# Side-chain replacements in a nanobody against a molybdopterin oxidoreductase

The target is a molybdopterin oxidoreductase from Terrisporobacter, possibly a single domain of it.

Target sequence: MKKIFTCIICPNGCEVEVELKNNIIDNIEGATCKKGKEYVIQEISNPQRNIATSVKVLNGDLDIVSVRLNKSISKSMIFDVMKEIKTLEVKAPVKIGDIIKSNILNLDVDVIATKNIDSI

Starting nanobody, numbered sequentially along the chain: EVQLVESGGGLVQAGGSLRLFCAASGFIFRGYSMAWLRQAPGKRREWVALIGDNGITAYADSVKDRFTISRDNAKNTVSLQMNSLKPEDTAIYFCAREHGTSADLWGQGTQVTVSS

Backbone model:
Amino acid sequence: MKKIFTCIICPNGCEVEVELKNNIIDNIEGATCKKGKEYVIQEISNPQRNIATSVKVLNGDLDIVSVRLNKSISKSMIFDVMKEIKTLEVKAPVKIGDIIKSNILNLDVDVIATKNIDSI
Amino acid sequence: EVQLVESGGGLVQAGGSLRLFCAASGFIFRGYSMAWLRQAPGKRREWVALIGDNGITAYADSVKDRFTISRDNAKNTVSLQMNSLKPEDTAIYFCAREHGTSADLWGQGTQVTVSS
Repeated sequence: MKKIFTCIICPNGCEVEVELKNNIIDNIEGATCKKGKEYVIQEISNPQRNIATSVKVLNGDLDIVSVRLNKSISKSMIFDVMKEIKTLEVKAPVKIGDIIKSNILNLDVDVIATKNIDSI
Repeated sequence: EVQLVESGGGLVQAGGSLRLFCAASGFIFRGYSMAWLRQAPGKRREWVALIGDNGITAYADSVKDRFTISRDNAKNTVSLQMNSLKPEDTAIYFCAREHGTSADLWGQGTQVTVSS
């Protein structure tokens, strides 16, 4: 089975072809640098994504605060993490950098506020 | 507490086999790629094998067809079956948790010594 990727690591935008044999990465062609090869291996074996979303704020001058994860997570965990984040509420005040939830779903990843929210 | 603990190292004659084990704790194991790396005396640490959270694997050319990486998500373990061992396989073997394209957690390592 062959898959084609466009490498986003550098301006060249190399098209990288990967051959899989029995779930083993057998061949990688088209990469012009080592970082492009590493990126493609990661995208095949454990695609990583970051999340930016919002959390409900109680007693704030705004009803929601923007949040992000401090690290990427596996694509396979996105649904579970989003479901958990949607259950969160935080009381104002909220400051940029506040940890809204530590170690979400035991992933060694924190949910962090990206906006200040003053209390009423 | 987040940790990785390797075992299964030892002394073996060339042509022999060993199976290494790595026990993970303190994090959701099934969400991470795991790797084995090794460091021979006087050499830089090098990647040996990787297994993604989806079971897709990759190997260094020097161990391809001789080593097999596997994982058991129910037991939170990674293993490395090493066959047809050569003296140049002598090294400390480390289990690693991958985040993105690099390791962010390592075990203390287990010594593998292959005598000629």

All structures and changes in binding described here are computed predictions, not measurements.

Step 1. The replacement is G to Y at position 100 in the binder's CDR3, where the glycine only grazes target Q42 and Q48. The variant is predicted to bind about as well as the starting design, which is kept. Y100 rests against target Q48 and hydrogen-bonds to Q42 through its backbone, but binder H99 loses its packing with target K71. Gain and loss may cancel.

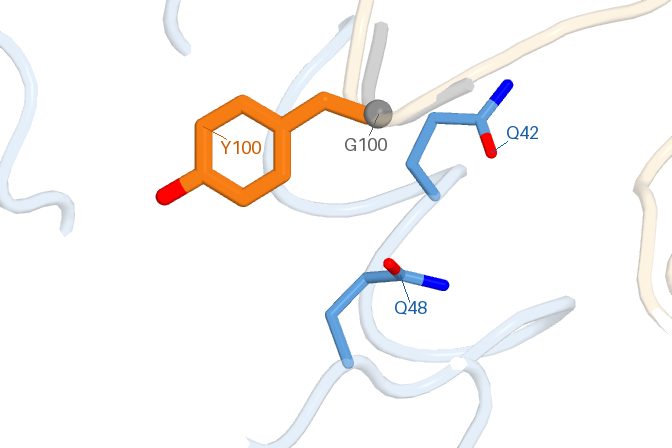
G to Y at position 100, with the old side chain gray, the new one orange, and target Q42 and Q48 blue. Here and below, any dashes link polar atoms that lie close in one sampled model; the text follows the consensus of the predictions, so the two can differ.

Step 2. The replacement is D to H at position 53 in CDR2. The aspartate hydrogen-bonds to target N46, S74 and S76, lies against N46, and pairs its backbone with that of S45. In the prediction, the binder bearing H53 underperforms the starting design and is set aside. The backbone pairing and packing survive, but the other hydrogen bonds disappear, as does a salt bridge from binder K64 to target D26. The ring probably fits this polar site poorly.

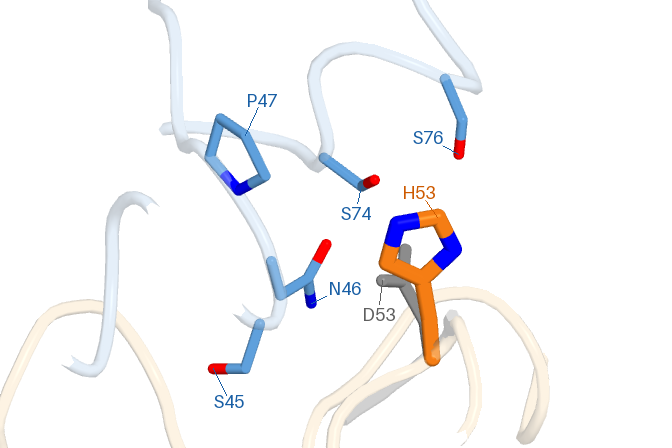
D to H at position 53, with target S45, N46, P47, S74 and S76.

Step 3. The replacement is T to I at position 57 in CDR2, whose main chain hydrogen-bonds to that of target N23 and I25. Predicted affinity is conserved, and the starting design stays. I57 keeps these bonds and adds contact with target I24, which apparently contributes little.

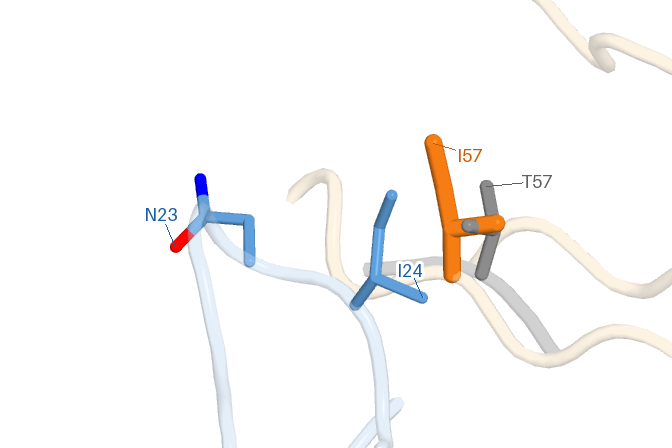
T to I at position 57, with target N23 and I24.

Step 4. The replacement is Y to F at position 32 in CDR1, where the tyrosine hydrogen-bonds to the backbone of target L107. The variant is predicted to bind better and becomes the best design so far. F32 trades the hydrogen bond for packing against L107. A wholly nonpolar ring may suit this leucine better, since burying a hydroxyl can cost more than its bond returns.

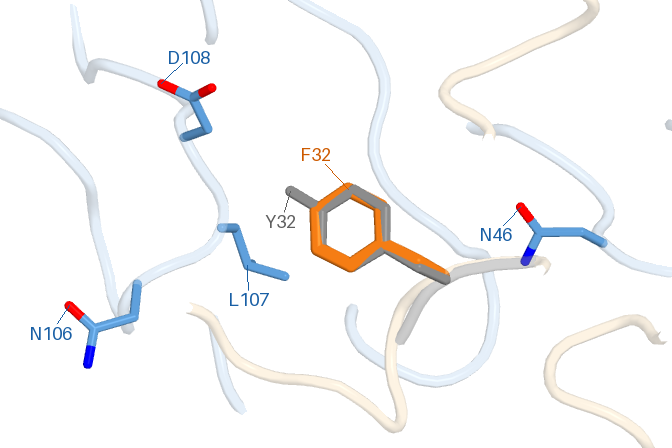
Y to F at position 32, with target N46, N106, L107 and D108.

Step 5. The replacement is I to T at position 28 in CDR1. The isoleucine lies against target M77 and N106 and shares a backbone hydrogen bond with N106. In the model, the variant performs better than the best design so far, so T28 is carried forward with F32. The threonine retains the M77 contact and the backbone bond, shifts its packing from target N106 to L107, and hydrogen-bonds to the backbone of L105. That added bond is a likely source of the gain.

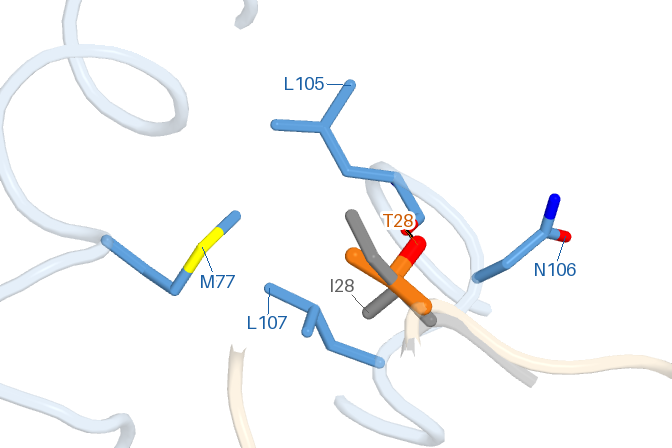
I to T at position 28, with target M77, L105, N106 and L107.

Step 6. The replacements are T to A at position 28 and G to K at 31 in CDR1, with G to A at 52 and D to K at 53 in CDR2. T28 holds target M77 and L105 to L107, and D53 bonds to target S45, N46, S74 and S76. G31 brushes target N46, S74 and M77, and G52 brushes target S45. The binder is expected to show a large loss in affinity, and the set is dropped. It cannot be placed reliably on the target, so its contacts are unknown. Long, charged lysines may crowd the site, though no single replacement can be blamed.

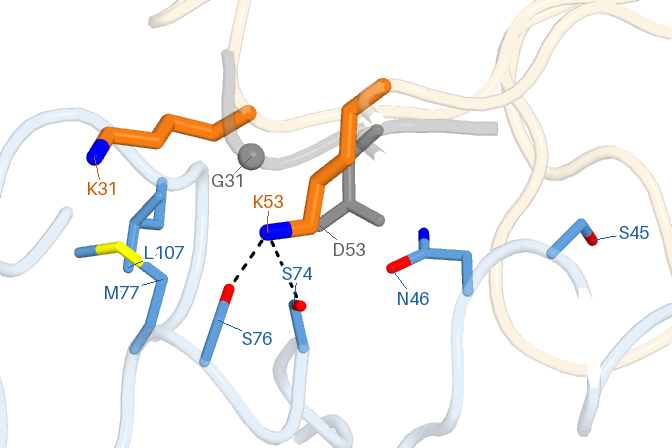
D to K at position 53 and G to K at position 31, with target S45, N46, S74, S76, M77 and L107.

Step 7. The replacements are T to K at position 28, G to N at 55 in CDR2, and R to N at 97 and T to I at 101 in CDR3. T28 bonds to the target's L105 and N106 backbone, and G55 skims target N23. R97 forms a salt bridge with target D108, while T101 rests against target E38 and Q42. The variant is predicted to bind far less tightly than the best design so far and is discarded. K28 lacks the L105 bond, N55 adds little, and N97 and I101 have no lasting target contact. Binder H99 moves from target K71 to D108, and contacts with target N46 thin out. Several of these losses probably contribute.

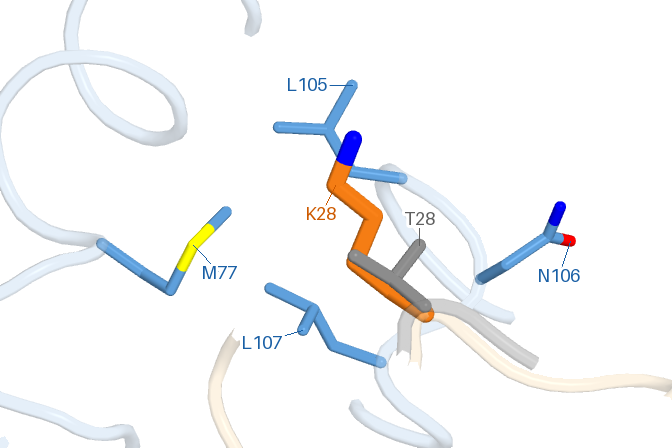
T to K at position 28, with target M77, L105, N106 and L107.

Step 8. The replacement is F to L at position 32, where the ring lies against target L107. The binder bearing L32 is computed to underperform the best design so far, so F32 stays. The leucine loses L107 and only grazes target N46. Binder G31 and S33 gain hydrogen bonds to N46, while D53 loses its own. Leucine seems too short to fill the ring's place.

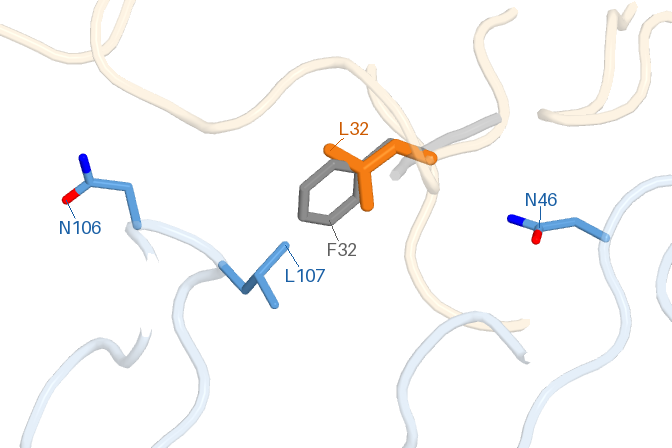
F to L at position 32, with target N46, N106 and L107.

Step 9. The replacement is T to L at position 101, which meets E38 and Q42 on a target helix. Modelled affinity is essentially unchanged, and T101 is kept. L101 touches the same residues and adds a hydrogen bond from its backbone to Q42. Either side chain appears adequate against this polar surface.

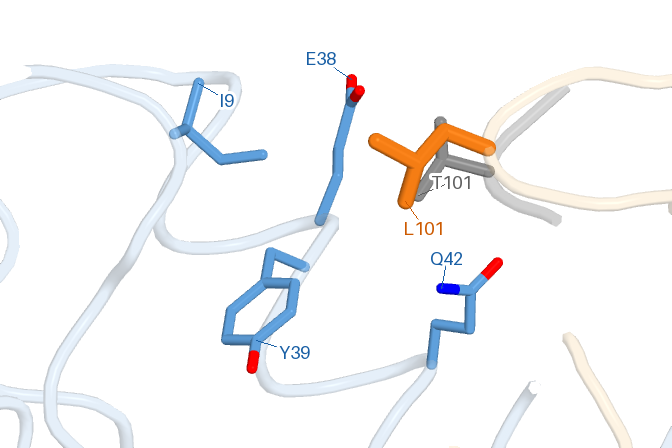
T to L at position 101, with target I9, E38, Y39 and Q42.

Step 10. The replacement is S to R at position 102 in CDR3, where the serine has no persistent contact with the target. The variant is predicted to bind about the same and is not adopted. The arginine finds no partner either, which probably explains why its size and charge matter little.

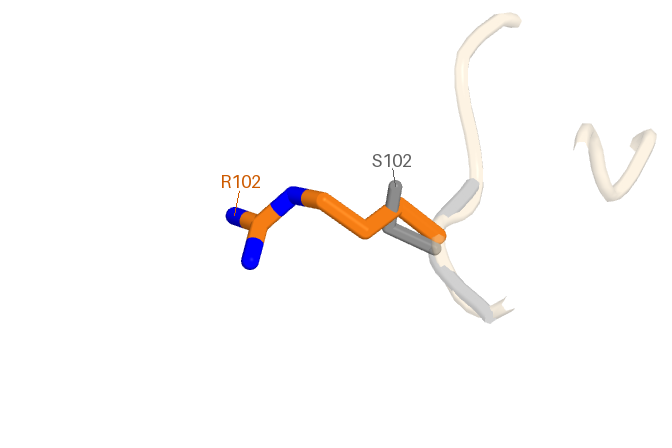
S to R at position 102, with no target residue near enough to be drawn.

Step 11. The replacements are F to I at position 32 and, in CDR2, N to Y at 54, I to N at 56 and T to M at 57. F32 contacts target L107, and N54 hydrogen-bonds to the backbone of target I44 and S45. I56 nestles among target L20, N23, I25, I44 and S45, and T57 pairs with the target backbone at N23 and I25. In the model, the variant performs far worse than the best design so far and is dropped. No trustworthy bound arrangement emerges. A polar asparagine in the largely hydrophobic site of I56 is one plausible cause among several.

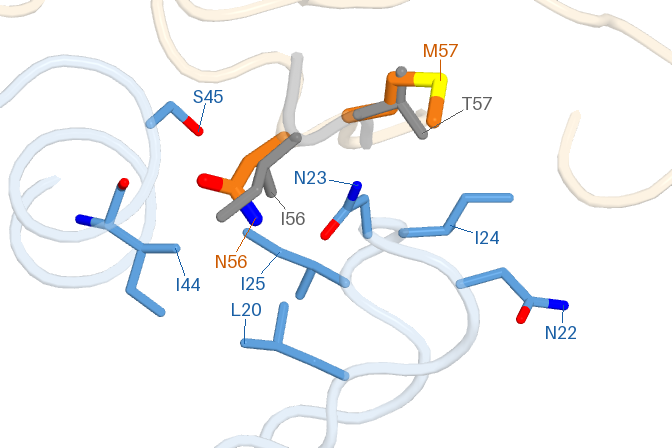
I to N at position 56 and T to M at position 57, with target L20, N23, I24, I25, I44 and S45.

Step 12. The replacement is again T to I at position 57, now alongside T28 and F32, with the threonine still pairing with target N23 and I25. The binder is expected to show parity with the best design so far, which stands. As before, I57 preserves the backbone bonds and reaches target I24 without evident benefit.

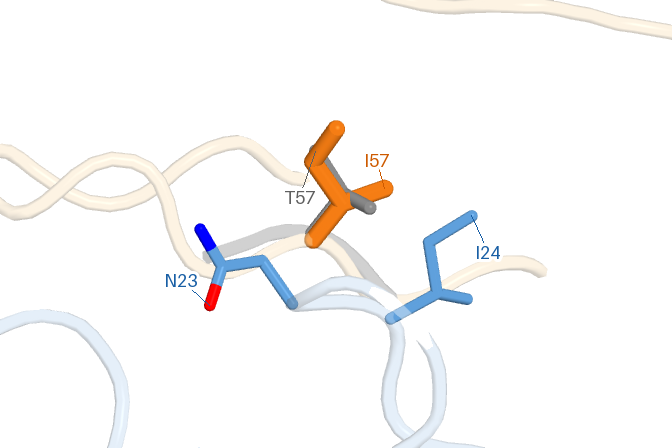
T to I at position 57, beside target N23 and I24.

Step 13. The replacement is T to A at position 57, shortening the residue that pairs with target N23 and I25. The variant is predicted to bind as well as the best design so far, and T57 stays. Alanine makes the same backbone bonds, which suggests that this position works mainly through its main chain.

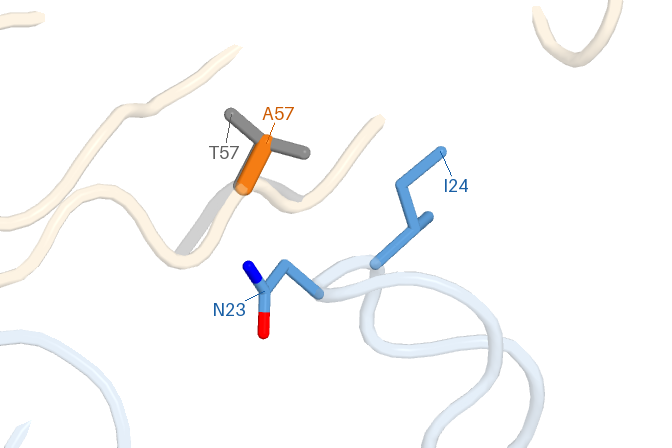
T to A at position 57, with target N23 and I24.

Step 14. The replacements are R to S at position 30 in CDR1, F to W at 32, T to W at 57 and T to I at 101. R30 lies against target M77 and forms a salt bridge with D80. F32 meets target L107, T57 pairs with target N23 and I25, and T101 touches target E38 and Q42. The binder bearing this set is predicted to fall far short of the best design so far and is discarded. S30 loses hold of the target, W32 only brushes L107, and I101 gives up E38, while W57 keeps its bonds and reaches target I24. Binder D53 also loses its bonds to target S45 and N46, although new contacts appear elsewhere, including binder W47 with target I41. The missing salt bridge and an oversized ring at 32 may both contribute.

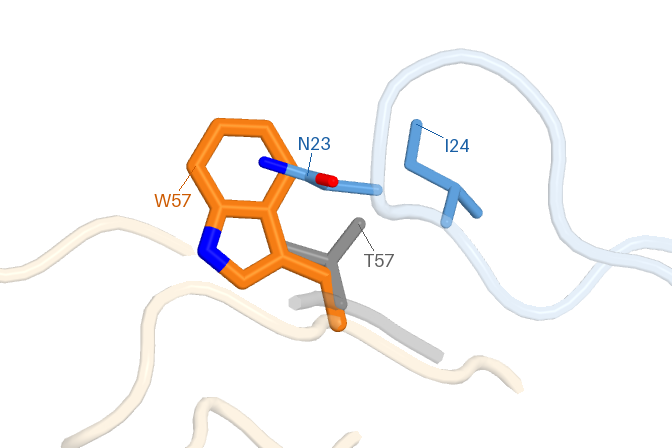
T to W at position 57, with target N23 and I24.

Step 15. The replacements are F to M at position 32, N to L at 54, I to Y at 56 and T to Y at 57. F32 touches target L107, N54 bonds to the target's I44 and S45 backbone, I56 fills the patch around target L20, I25 and I44, and T57 pairs with target N23 and I25. Predicted affinity is compromised, and none is kept. M32 still reaches L107, and Y57 retains the pairing. L54, however, exchanges its hydrogen bonds for contact with target P47, and Y56 no longer touches I25. These losses are plausible causes, but neither is tested alone.

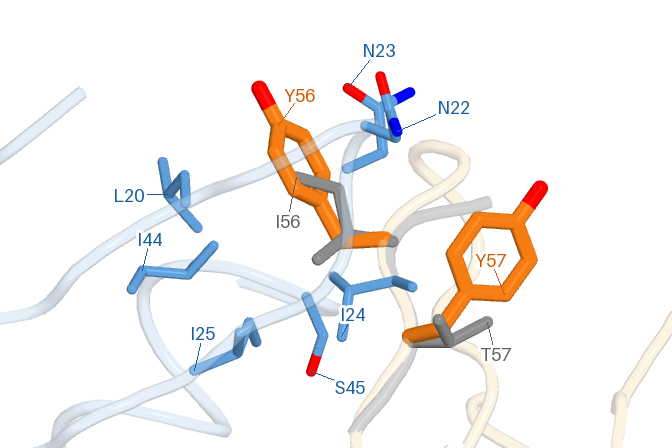
I to Y at position 56 and T to Y at position 57, with target L20, N23, I24, I25, I44 and S45.

Step 16. The replacement is L to W at position 50 in CDR2, where the leucine scarcely reaches target I41 and S45. The variant is computed to bind about the same, so L50 stays. W50 settles against target I41 and Q42 and hydrogen-bonds to S45. Binder S33 also gains a bond to target N46, and binder A58 meets I41. The contacts do not explain why these additions bring no gain.

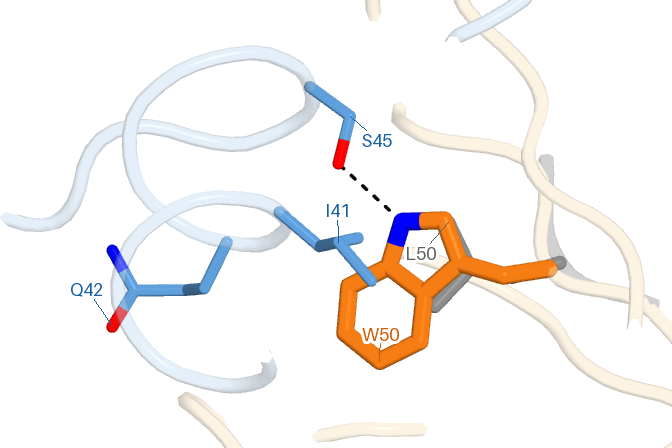
L to W at position 50, with target I41, Q42 and S45.

Step 17. The replacements are T to V at position 28, G to H at 31, I to P at 56 and, in CDR3, H to N at 99. T28 bonds to the target's L105 and N106 backbone, G31 skims target N46, S74 and M77, and I56 covers target L20, I25 and I44. H99 rests against target K71 and bonds to the S72 backbone. In the prediction, the variant performs far worse than the best design so far and is set aside. Its placement is too uncertain to assign contacts. Valine lacks threonine's hydroxyl, histidine may crowd position 31, and proline may distort CDR2, but their effects cannot be separated.

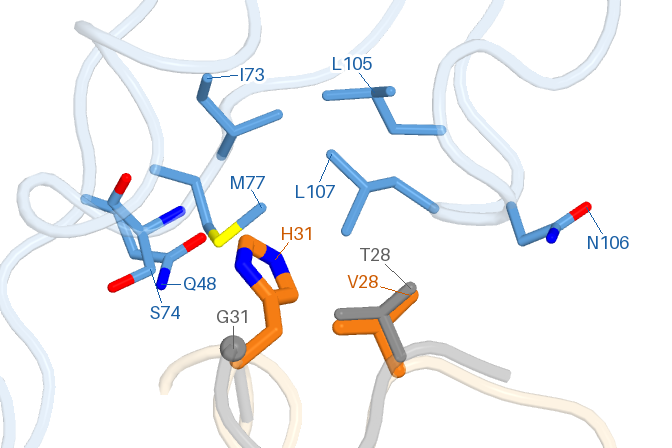
G to H at position 31 and T to V at position 28, with target S74, M77, L105, N106 and L107.

Step 18. The replacements are G to A at position 31, D to N at 53, T to I at 57 and S to R at 102. G31 lightly touches target N46, S74 and M77, and D53 bonds to target S45, N46, S74 and S76. T57 pairs with target N23 and I25, while S102 has no steady partner. The binder is expected to show a gain in affinity over the best design so far, and all four replacements are kept. A31 lies against M77 and bonds to N46 through its backbone, and N53 preserves the aspartate's contacts. I57 adds target I24, R102 remains free, and binder S33 trades packing with N46 for a hydrogen bond. Since I57 and R102 are each neutral alone, A31, N53 or both probably supply the gain.

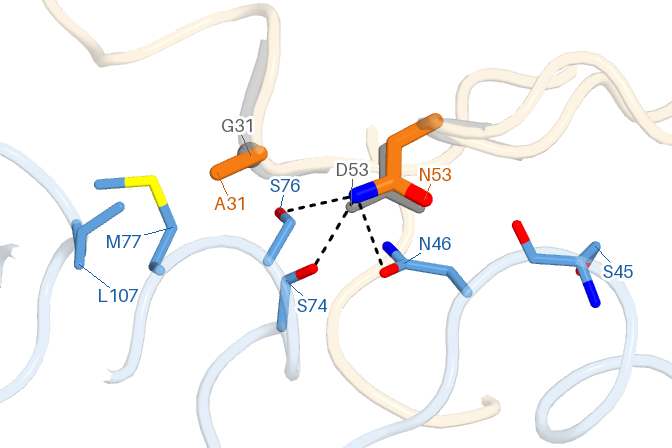
D to N at position 53 and G to A at position 31, with target S45, N46, S74, S76, M77 and L107.

The best design overall comes from step 18 and carries T28, A31, F32, N53, I57 and R102. It is predicted to bind far better than the starting nanobody, and its interface is modelled with confidence.

Final sequence: EVQLVESGGGLVQAGGSLRLFCAASGFTFRAFSMAWLRQAPGKRREWVALIGNNGIIAYADSVKDRFTISRDNAKNTVSLQMNSLKPEDTAIYFCAREHGTRADLWGQGTQVTVSS

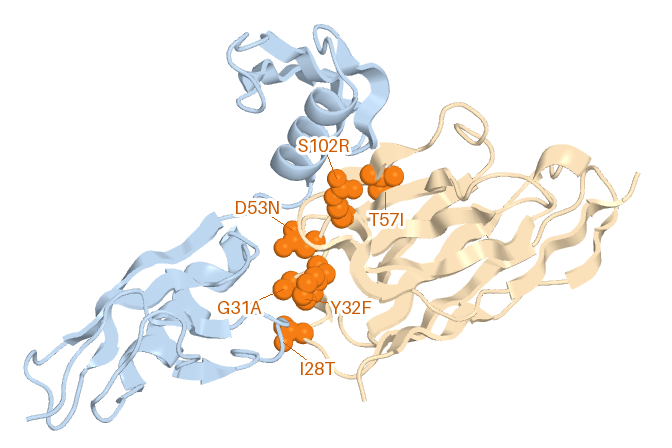
The final complex, with the target pale blue, the binder pale orange, and side chains that differ from the start as orange spheres.

In CDR1, the predictions favor threonine at 28, whose hydroxyl can reach the target's L105 backbone, and phenylalanine at 32 against target L107. The favored design also has a small residue at 31 beside target M77 and arginine at 30 opposite target D80.

In CDR2, they favor a compact hydrogen-bonding side chain at 53, asparagine or aspartate, for target N46, S74 and S76. Binder N54 against the target backbone and I56 in the hydrophobic patch appear worth keeping, as do CDR3's R97 opposite target D108 and H99 beside target K71 and S72. The evidence for these four, and for positions 30 and 31, comes only from combined replacements. Position 57 needs its backbone pairing more than a particular side chain, and positions 50, 100, 101 and 102 tolerate the single replacements tried without benefit.

The predictions disfavor histidine at 53, leucine at 32, and combinations that put bulky residues at 31, displace I56 or remove the salt bridges. Added contact alone does not reliably improve predicted binding, and the gains here come with small adjustments of shape and polarity where the binder already meets the target.